# Fitting a minibinder to an HPt domain

A phenylalanine sits on a loop between helices, an aromatic ring with charged and nonpolar neighbors on either side. It marks the site we are looking at, on an HPt domain-containing protein from Bacillota.

Here is the target: MSLKECYVKLGGDYEEVLARLFSEDMVRRFLKKFLSDGTYRLLLEKLSSEDYPEAFRAAHTLKGVCENLGLSDLCKSSSMLTEALRAGERPENLDVLIAQVCTNYEQAVSAIQMLTGC

And here is our starting minibinder, 92 residues long: SSSSSSSSSHPLSSEALPRELKALLAKYAKLKEALKKRKDSEDEEENERIERLLKRFKKLLKELMADEEGVDVVYELFKEEPAERIKALASQ

The predicted pose of the binder on its target:
């Protein structure tokens, strides 16, 4: 699977990401590092413990990673969750927001695993 | 401060490269903000300066990414930098 095909599955623009990250090698290596990035697990842990200020920080970090890597579908759902958590309190639509992030995260991991063979 | 004691023709050490990369990111961000204020995207002299800084930035990245420890360092640095700052550097 090519990087271009991978970015179709991620909902992102490969040409924009390549320009941002300067080389195809850097893009490939960063996507591989995303598979071992603990931010998503941390987000879920803070949500399950109802630590919404820390969940906000984790969601904000996840959004930033997704922006840098061009994981655009996950970036959108992470951004929505980040805004909902900004006050540091449980949002009314939390379950829907979590489900969207989890779905997009699983899709991103699946695409990157097919690219990298992990 | 500005006291550098690098006496080797070799690339910067693995500990010095992340600090230089972070300093270049900050320098790029200041330059790009100044250009946005002026709406001066056609300024050839400033664009040439930014291009040279970008070349140096890419060279440092290549040196750091020569091994997996360096890749981890660069990834964590970019993870903590705002995406808008990195995007501004890339939109040359």
């Amino acid at each position: 699977m090519s990087l271009k095909e991978c970015y179709v599955k991620l909902g992102g623009d490969y040409e924009e990401v390549l320009a941002r990250l300067f080389s195809e090698d850097m893009v490939r290596r960063f996507l591989k590092k995303f598979l071992s990035d603990g931010t998503y697990r941390l987000l879920l842990e803070k949500l399950s413990s109802e630590d919404y200020p820390e969940a906000f920080r984790a969601a904000h970090t996840l959004k930033g990673v997704c922006e840098n890597l061009g994981l655009s579908d996950l970036c959108k759902s992470s951004s929505m969750l980040t805004e909902a958590l900004r006050a540091g309190e449980r949002p009314e639509n939390l379950d829907v927001l979590i489900a969207q992030v989890c779905t997009n995260y699983e899709q991103a991991v699946s695409a990157i695993q097919m690219l990298t063979g992990c | 401060s500005s006291s550098s004691s690098s006496s080797s023709s070799h690339p910067l050490s693995s500990e010095a490269l992340p600090r230089e990369l972070k300093a270049l990111l900050a320098k790029y961000a200041k330059l790009k903000e100044a250009l946005k204020k002026r709406k001066d995207s056609e300024d050839e002299e400033e664009n040439e300066r930014i291009e040279r800084l970008l070349k140096r930035f890419k060279k440092l990245l290549k040196e750091l990414m020569a091994d997996e420890e360096g890749v981890d360092v660069v990834y964590e640095l970019f993870k903590e930098e705002p995406a808008e700052r990195i995007k501004a550097l890339a939109s040359q």

Every structure and binding effect here is computed, and none is measured in a laboratory. Each round makes one or more replacements in the incumbent, the best design so far, and is judged against it.

## Round 1: Y75F

We begin on the binder's third helix, where Y75 lies against target F30 and K33 and hydrogen-bonds to D37. Phenylalanine removes its hydroxyl.

The model sees essentially no change, and the starting design stays. The ring trades target F30 for F34 and V65, which may offset the lost hydrogen bond.

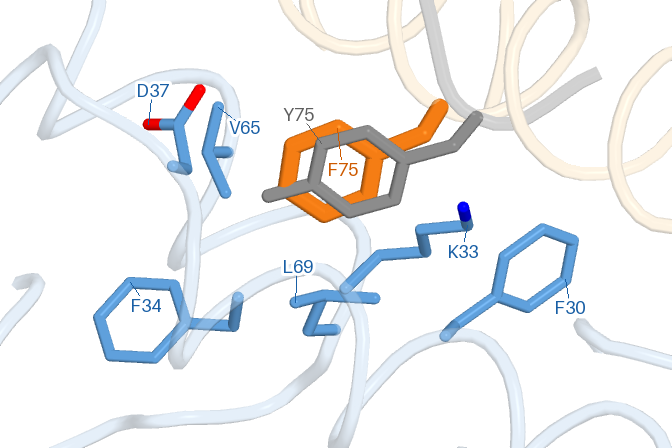
Y75F, with the old side chain in gray, the new one in orange, and target residues including F30, F34 and D37 in blue. The close-ups each come from a single predicted structure, whose polar contacts are dashed; the text follows the consensus of the predictions, so the two can differ.

## Round 2: S5R/K62M/F78L

Neither S5, in a binder loop, nor K62, on helix 2, has a steady partner. F78, on helix 3, touches target L21, M26 and F30.

Together the replacements bring a predicted gain, and all are carried forward. R5 stays free, M62 meets target F22, and L78 rests against target F30 and N68, keeping a backbone hydrogen bond to the latter. Better nonpolar fit is plausible, though we cannot divide the credit.

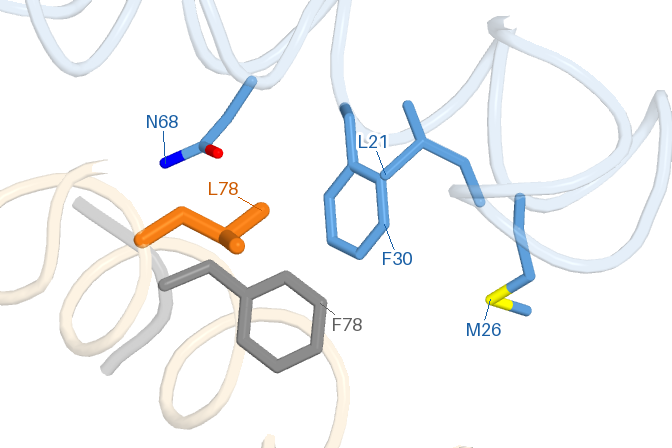
F78L among target L21, M26, F30 and N68.

## Round 3: Y28H/A83G/E84D

Y28, on the binder's first helix, touches target F22. On helix 4, A83 contacts target E67 and makes a backbone hydrogen bond to N68, while E84 has no lasting contact.

This design is less likely to bind, by the model, and is dropped. H28 adds target R20, but G83 only grazes target E67 and N68, and D84 brushes target H60. Flexible glycine may loosen the helix, although its effect is not isolated.

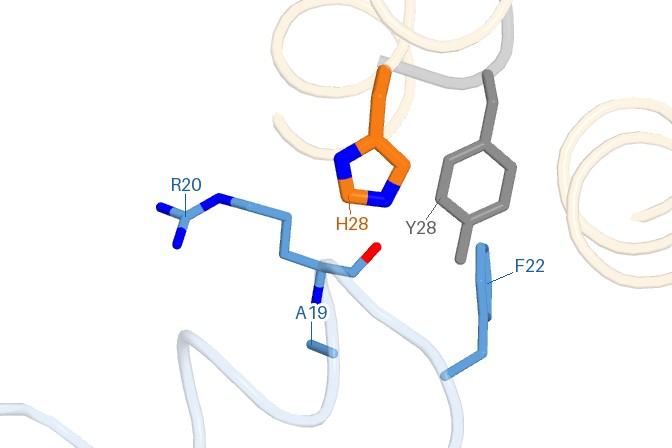
Y28H near target A19, R20 and F22, with the old binder laid onto the new pose.

## Round 4: V71E

Now a charge replaces V71, which sits on helix 3 among target M26, R29, F30 and K33.

The replacement is computed to be unfavorable, so valine stays. Glutamate forms salt bridges with target R29 and K33 but leaves M26 and F30, and binder E68 loses its own bridge to R29. The new charge seems to cost nonpolar contact while competing with its neighbor.

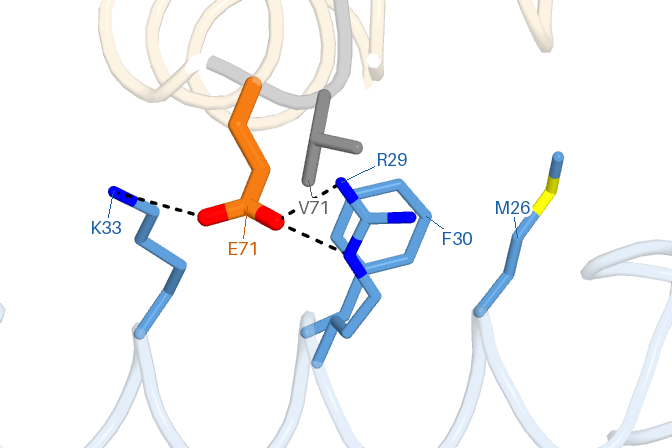
V71E beside target M26, R29, F30 and K33.

## Round 5: A66I

A66, on the binder's second helix, only skims target R29. Isoleucine adds branched bulk there.

We get a predicted loss and keep alanine. I66 makes a backbone hydrogen bond to target R29, but binder M62 comes off target F22. Perhaps the larger side chain shifts how this helix sits.

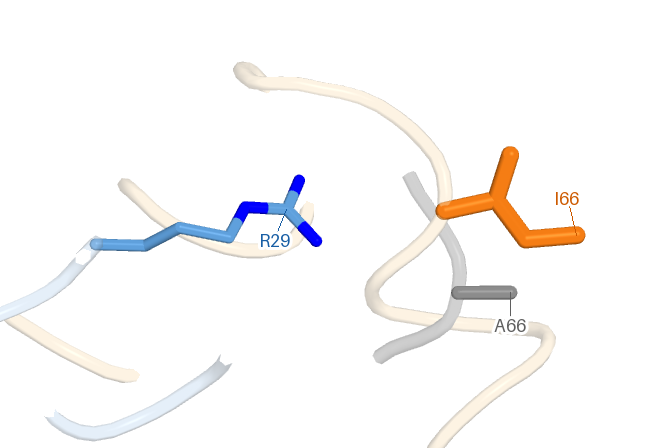
A66I next to target R29.

## Round 6: D67E

Next door, binder loop residue D67 has a backbone hydrogen bond to target R29. Glutamate keeps the charge and adds a carbon.

By the model, binding becomes less likely, and the incumbent stands. The hydrogen bond gives way to a glancing contact, suggesting that the shorter aspartate better supports this loop's shape.

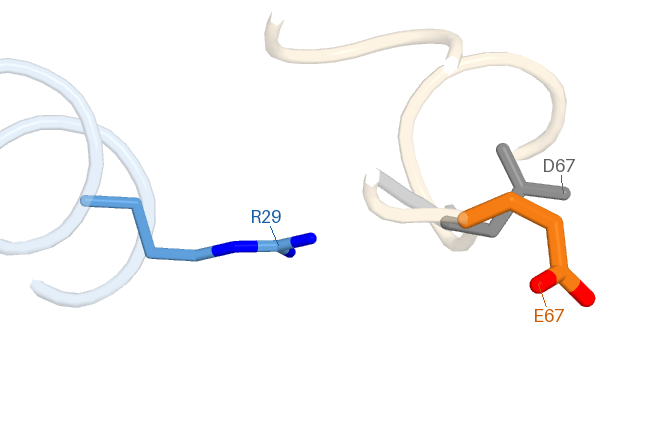
D67E with target R29.

## Round 7: Y75F

Y75F returns, now on an incumbent whose tyrosine touches target F30, K33, F34 and D37, with a hydrogen bond to D37.

This time it is a predicted loss, and tyrosine remains. The ring adds target V65, but the hydrogen bond goes and binder E76 again sits near the like charge of D37. With F34 already engaged, there may be less to gain in compensation than in round 1.

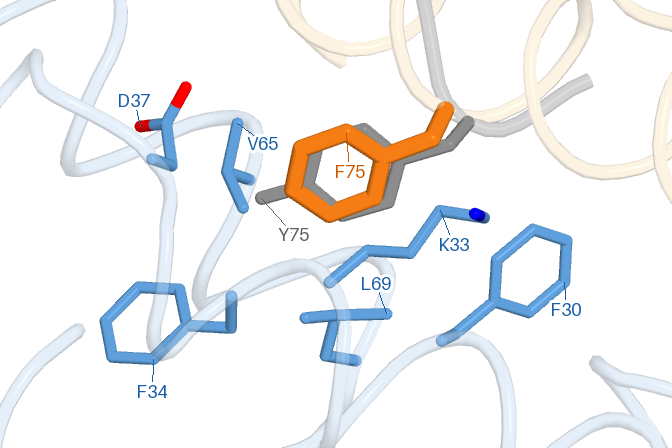
Y75F amid target F30, K33, F34, D37 and V65.

## Round 8: D67E/V71E/S91Q

Here D67, with its backbone bond to target R29, changes alongside V71, which touches target M26, R29, F30 and K33. S91, in the binder's tail, has no regular partner.

The combination is computed to be unfavorable and is set aside. Binder E67 and Q91 hold no steady contact, while E71 takes over target R29 from binder E68 and abandons target M26 and F30. The problems of rounds 4 and 6 probably recur.

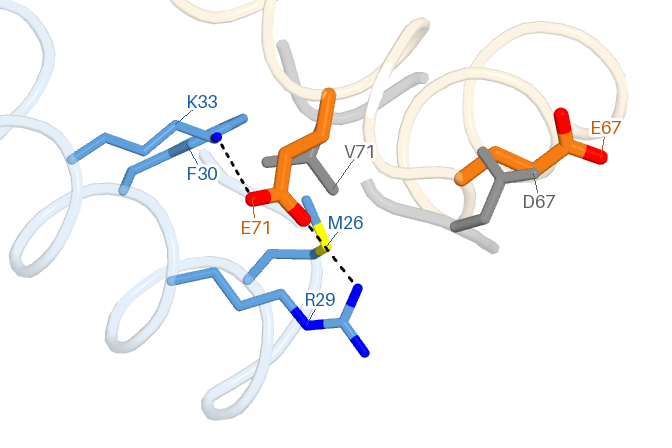
V71E and D67E with target M26, R29, F30 and K33.

## Round 9: Y28H/K32R/A83P

On helix 1, Y28 leans on target F22 and K32 just reaches target A19. A83 has its contact with target E67 and backbone bond to N68.

The result is more likely to bind, by the model, and becomes the incumbent. H28 keeps F22, while R32 settles against A19 and forms a salt bridge with target E16. P83 touches E67 and N68 without the hydrogen bond. Arginine's reach and proline's rigidity could both help, but this round cannot separate them.

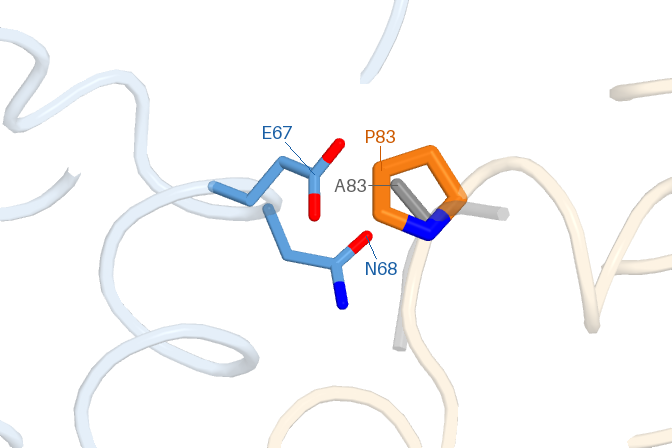
A83P beside target E67 and N68.

## Round 10: E81Y

E81, in the binder loop before helix 4, makes a backbone hydrogen bond to target N68. An aromatic ring now replaces its acid.

This is a predicted gain, and we carry it forward. Y81 keeps the same bond, and binder M62 picks up target M26 some way off. The local contacts do not explain the improvement.

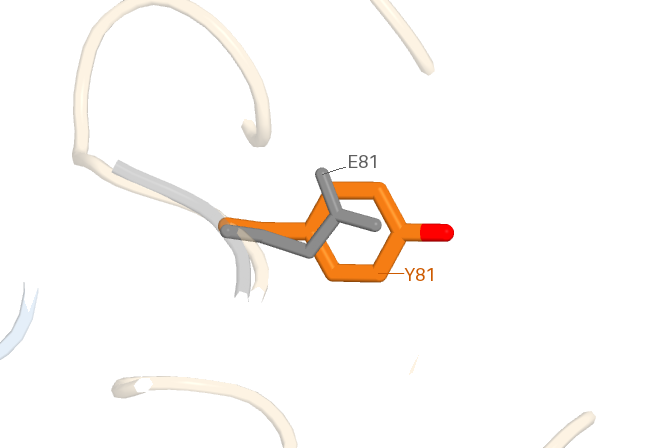
E81Y, with no target residue close enough to be drawn.

## Round 11: R32N/M62Q/P82K

Binder R32 bridges to target E16 and lies along A19 and the like-charged R20. M62 touches target M26, and loop residue P82 covers target G64.

The predicted loss is large, and nothing is kept. N32 has no steady contact, Q62 still meets M26, and K82 hydrogen-bonds to target H60. Losing the salt bridge is a likely contributor, though a more polar position 62 and a looser loop may matter too.

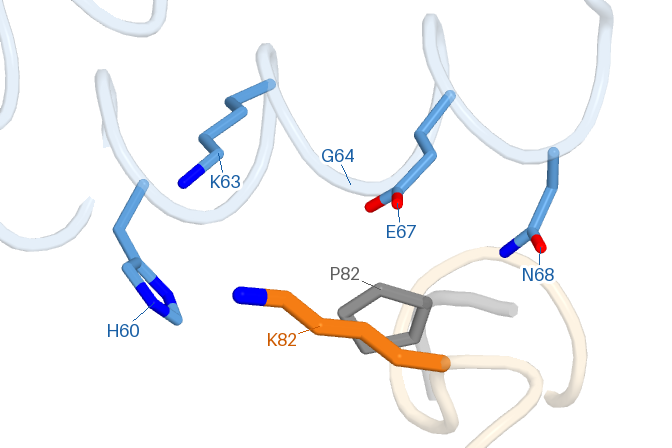
P82K near target H60, G64, E67 and N68.

## Round 12: R32W

Now R32 changes alone, putting tryptophan where arginine meets target E16, A19 and R20.

The model finds this design far less likely to bind, so arginine stays. W32 retains only A19, and binder L25 and M65 both leave target F22. Bulk apparently cannot substitute for a long, positive side chain that reaches E16.

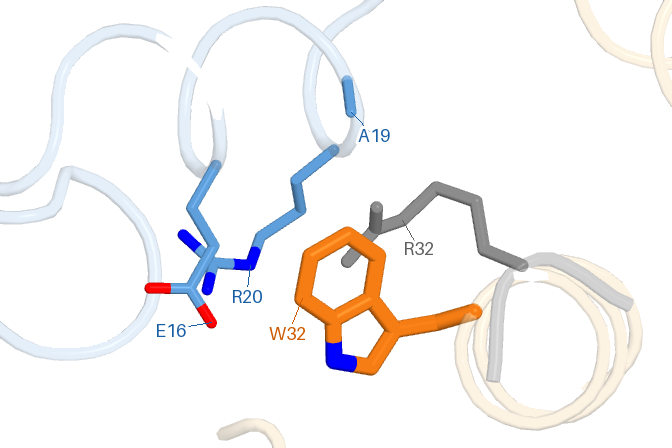
R32W with target E16, A19 and R20.

## Round 13: H28N/D72E/V74I

Binder H28 rests on target F22. On helix 3, D72 pairs with target K33 and V74 touches target F30.

These modest replacements are computed to be strongly unfavorable and are discarded. E72 and I74 preserve their predecessors' contacts, whereas N28 scarcely reaches F22. That points toward the missing ring, without ruling out crowding from the other two.

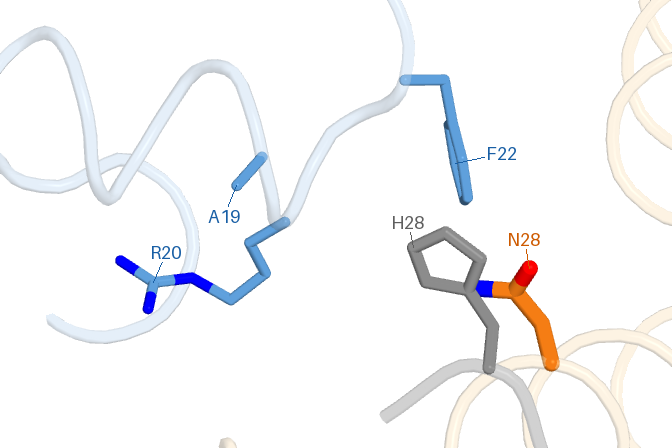
H28N near target A19, R20 and F22.

## Round 14: L78V

L78 touches target F30 and N68, with a backbone hydrogen bond to N68. Valine is shorter and branches closer to the backbone.

A large predicted loss follows, and leucine remains. V78 still touches N68 but loses F30 and the hydrogen bond, while binder Y75 leaves target V65. Valine probably lacks the reach that both leucine and phenylalanine have here.

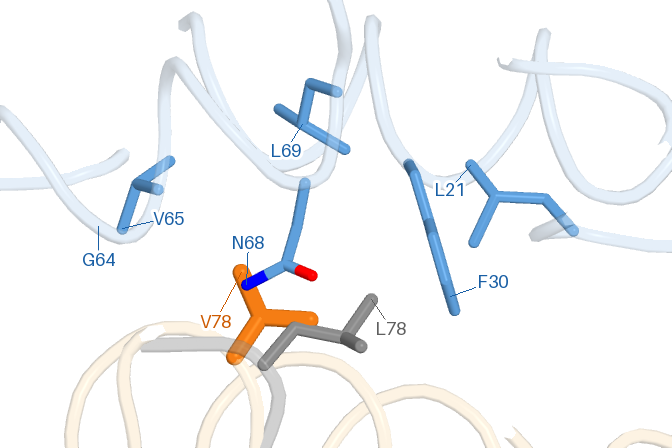
L78V among target L21, F30, V65 and N68.

## Round 15: M65I/E68N/V71E

M65, on binder helix 2, lies against target F22 and M26. E68 bridges to target R29 and K33, and V71 touches target F30 and K33.

Binding is about as likely as before, by the model, so the incumbent holds. Binder I65 only brushes M26 and binder N68 disengages, while E71 takes over both salt bridges. Removing the competing acid may be why V71E is tolerated in this company.

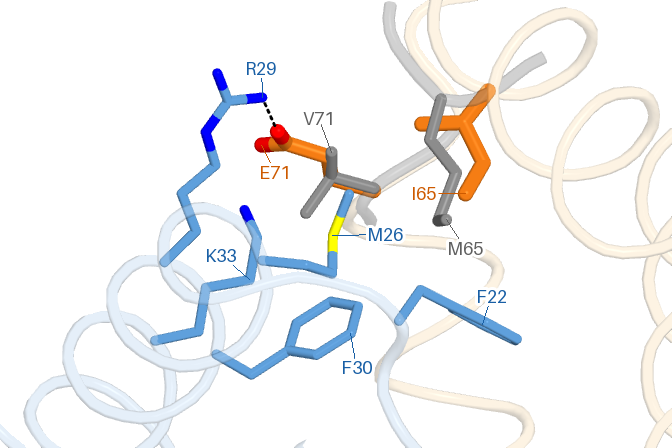
V71E and M65I with target F22, M26, R29, F30 and K33.

## Round 16: L61I

L61, on helix 2, contacts target F22. Isoleucine keeps the size and moves the branch.

The replacement is computed to be favorable and joins the incumbent. I61 still meets F22, and binder V71 regains target M26. A subtle improvement in fit is possible, but the contacts say little more.

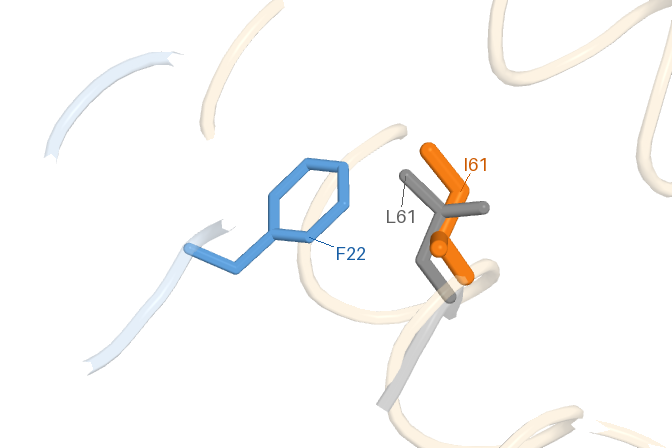
L61I beside target F22.

## Round 17: A29F

Binder A29, on helix 1, has no steady contact with the target. Phenylalanine puts a large ring there.

We see a large predicted loss and retain alanine. F29 reaches target R20, but binder R32 and K36 both lose their salt bridges to target E16, and binder V71 leaves target M26. The ring seems to displace interactions worth more than its own.

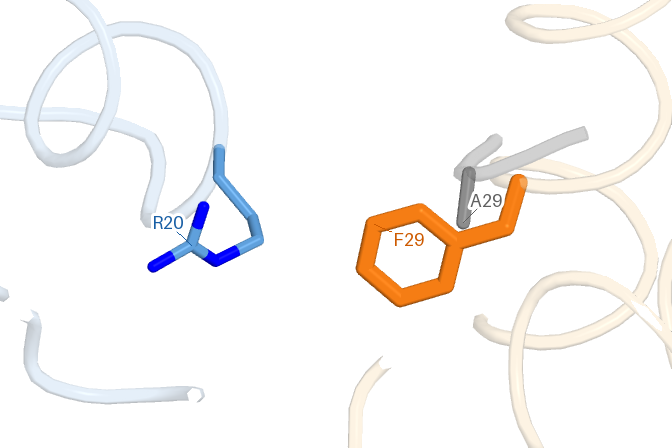
A29F next to target R20.

## S5R/Y28H/K32R/L61I/K62M/F78L/E81Y/A83P

The best design overall comes from round 16 and carries these replacements. By the model, it is far more likely to bind than the start, and its interface is predicted with confidence.

Here is its sequence: SSSSRSSSSHPLSSEALPRELKALLAKHAKLREALKKRKDSEDEEENERIERLLKRFKKLIMELMADEEGVDVVYELLKEYPPERIKALASQ

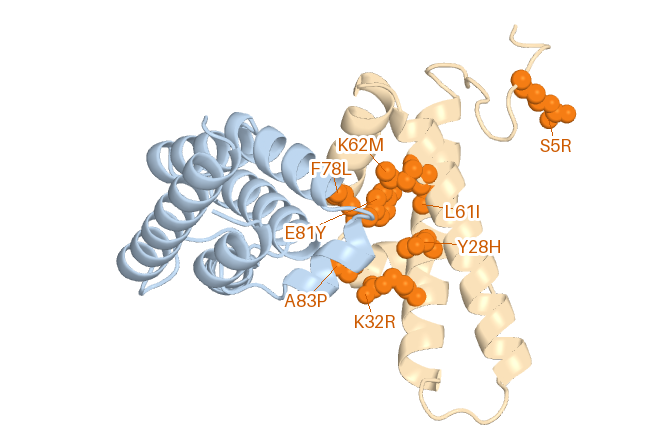
The whole final complex, with the target in pale blue, the binder in pale orange, and side chains that differ from the start as orange spheres.

So what does this target want? Around its F22 and M26, the predictions favor a largely nonpolar cradle, made of binder L25, a ring at 28, the long chain of K58, I61, M62 and M65. Against target F30, they favor binder V71, V74, Y75 and a nonpolar side chain with leucine's reach at 78. Binder Y81, P82 and P83 continue the interface along target G64, E67 and N68.

Around those patches, they favor matched charges: binder R32 and K36 for target E16, binder E68 and D72 for the target's R29 and K33 patch, and binder K79, joined by the Y75 hydroxyl, for target D37.

The predictions argue against bulk at binder positions 29 and 66, losing the positive charge at 32, lengthening D67, shortening L78, and putting an acid at 71 while E68 is present. Whenever a replacement adds a contact, we should ask which existing contacts it costs.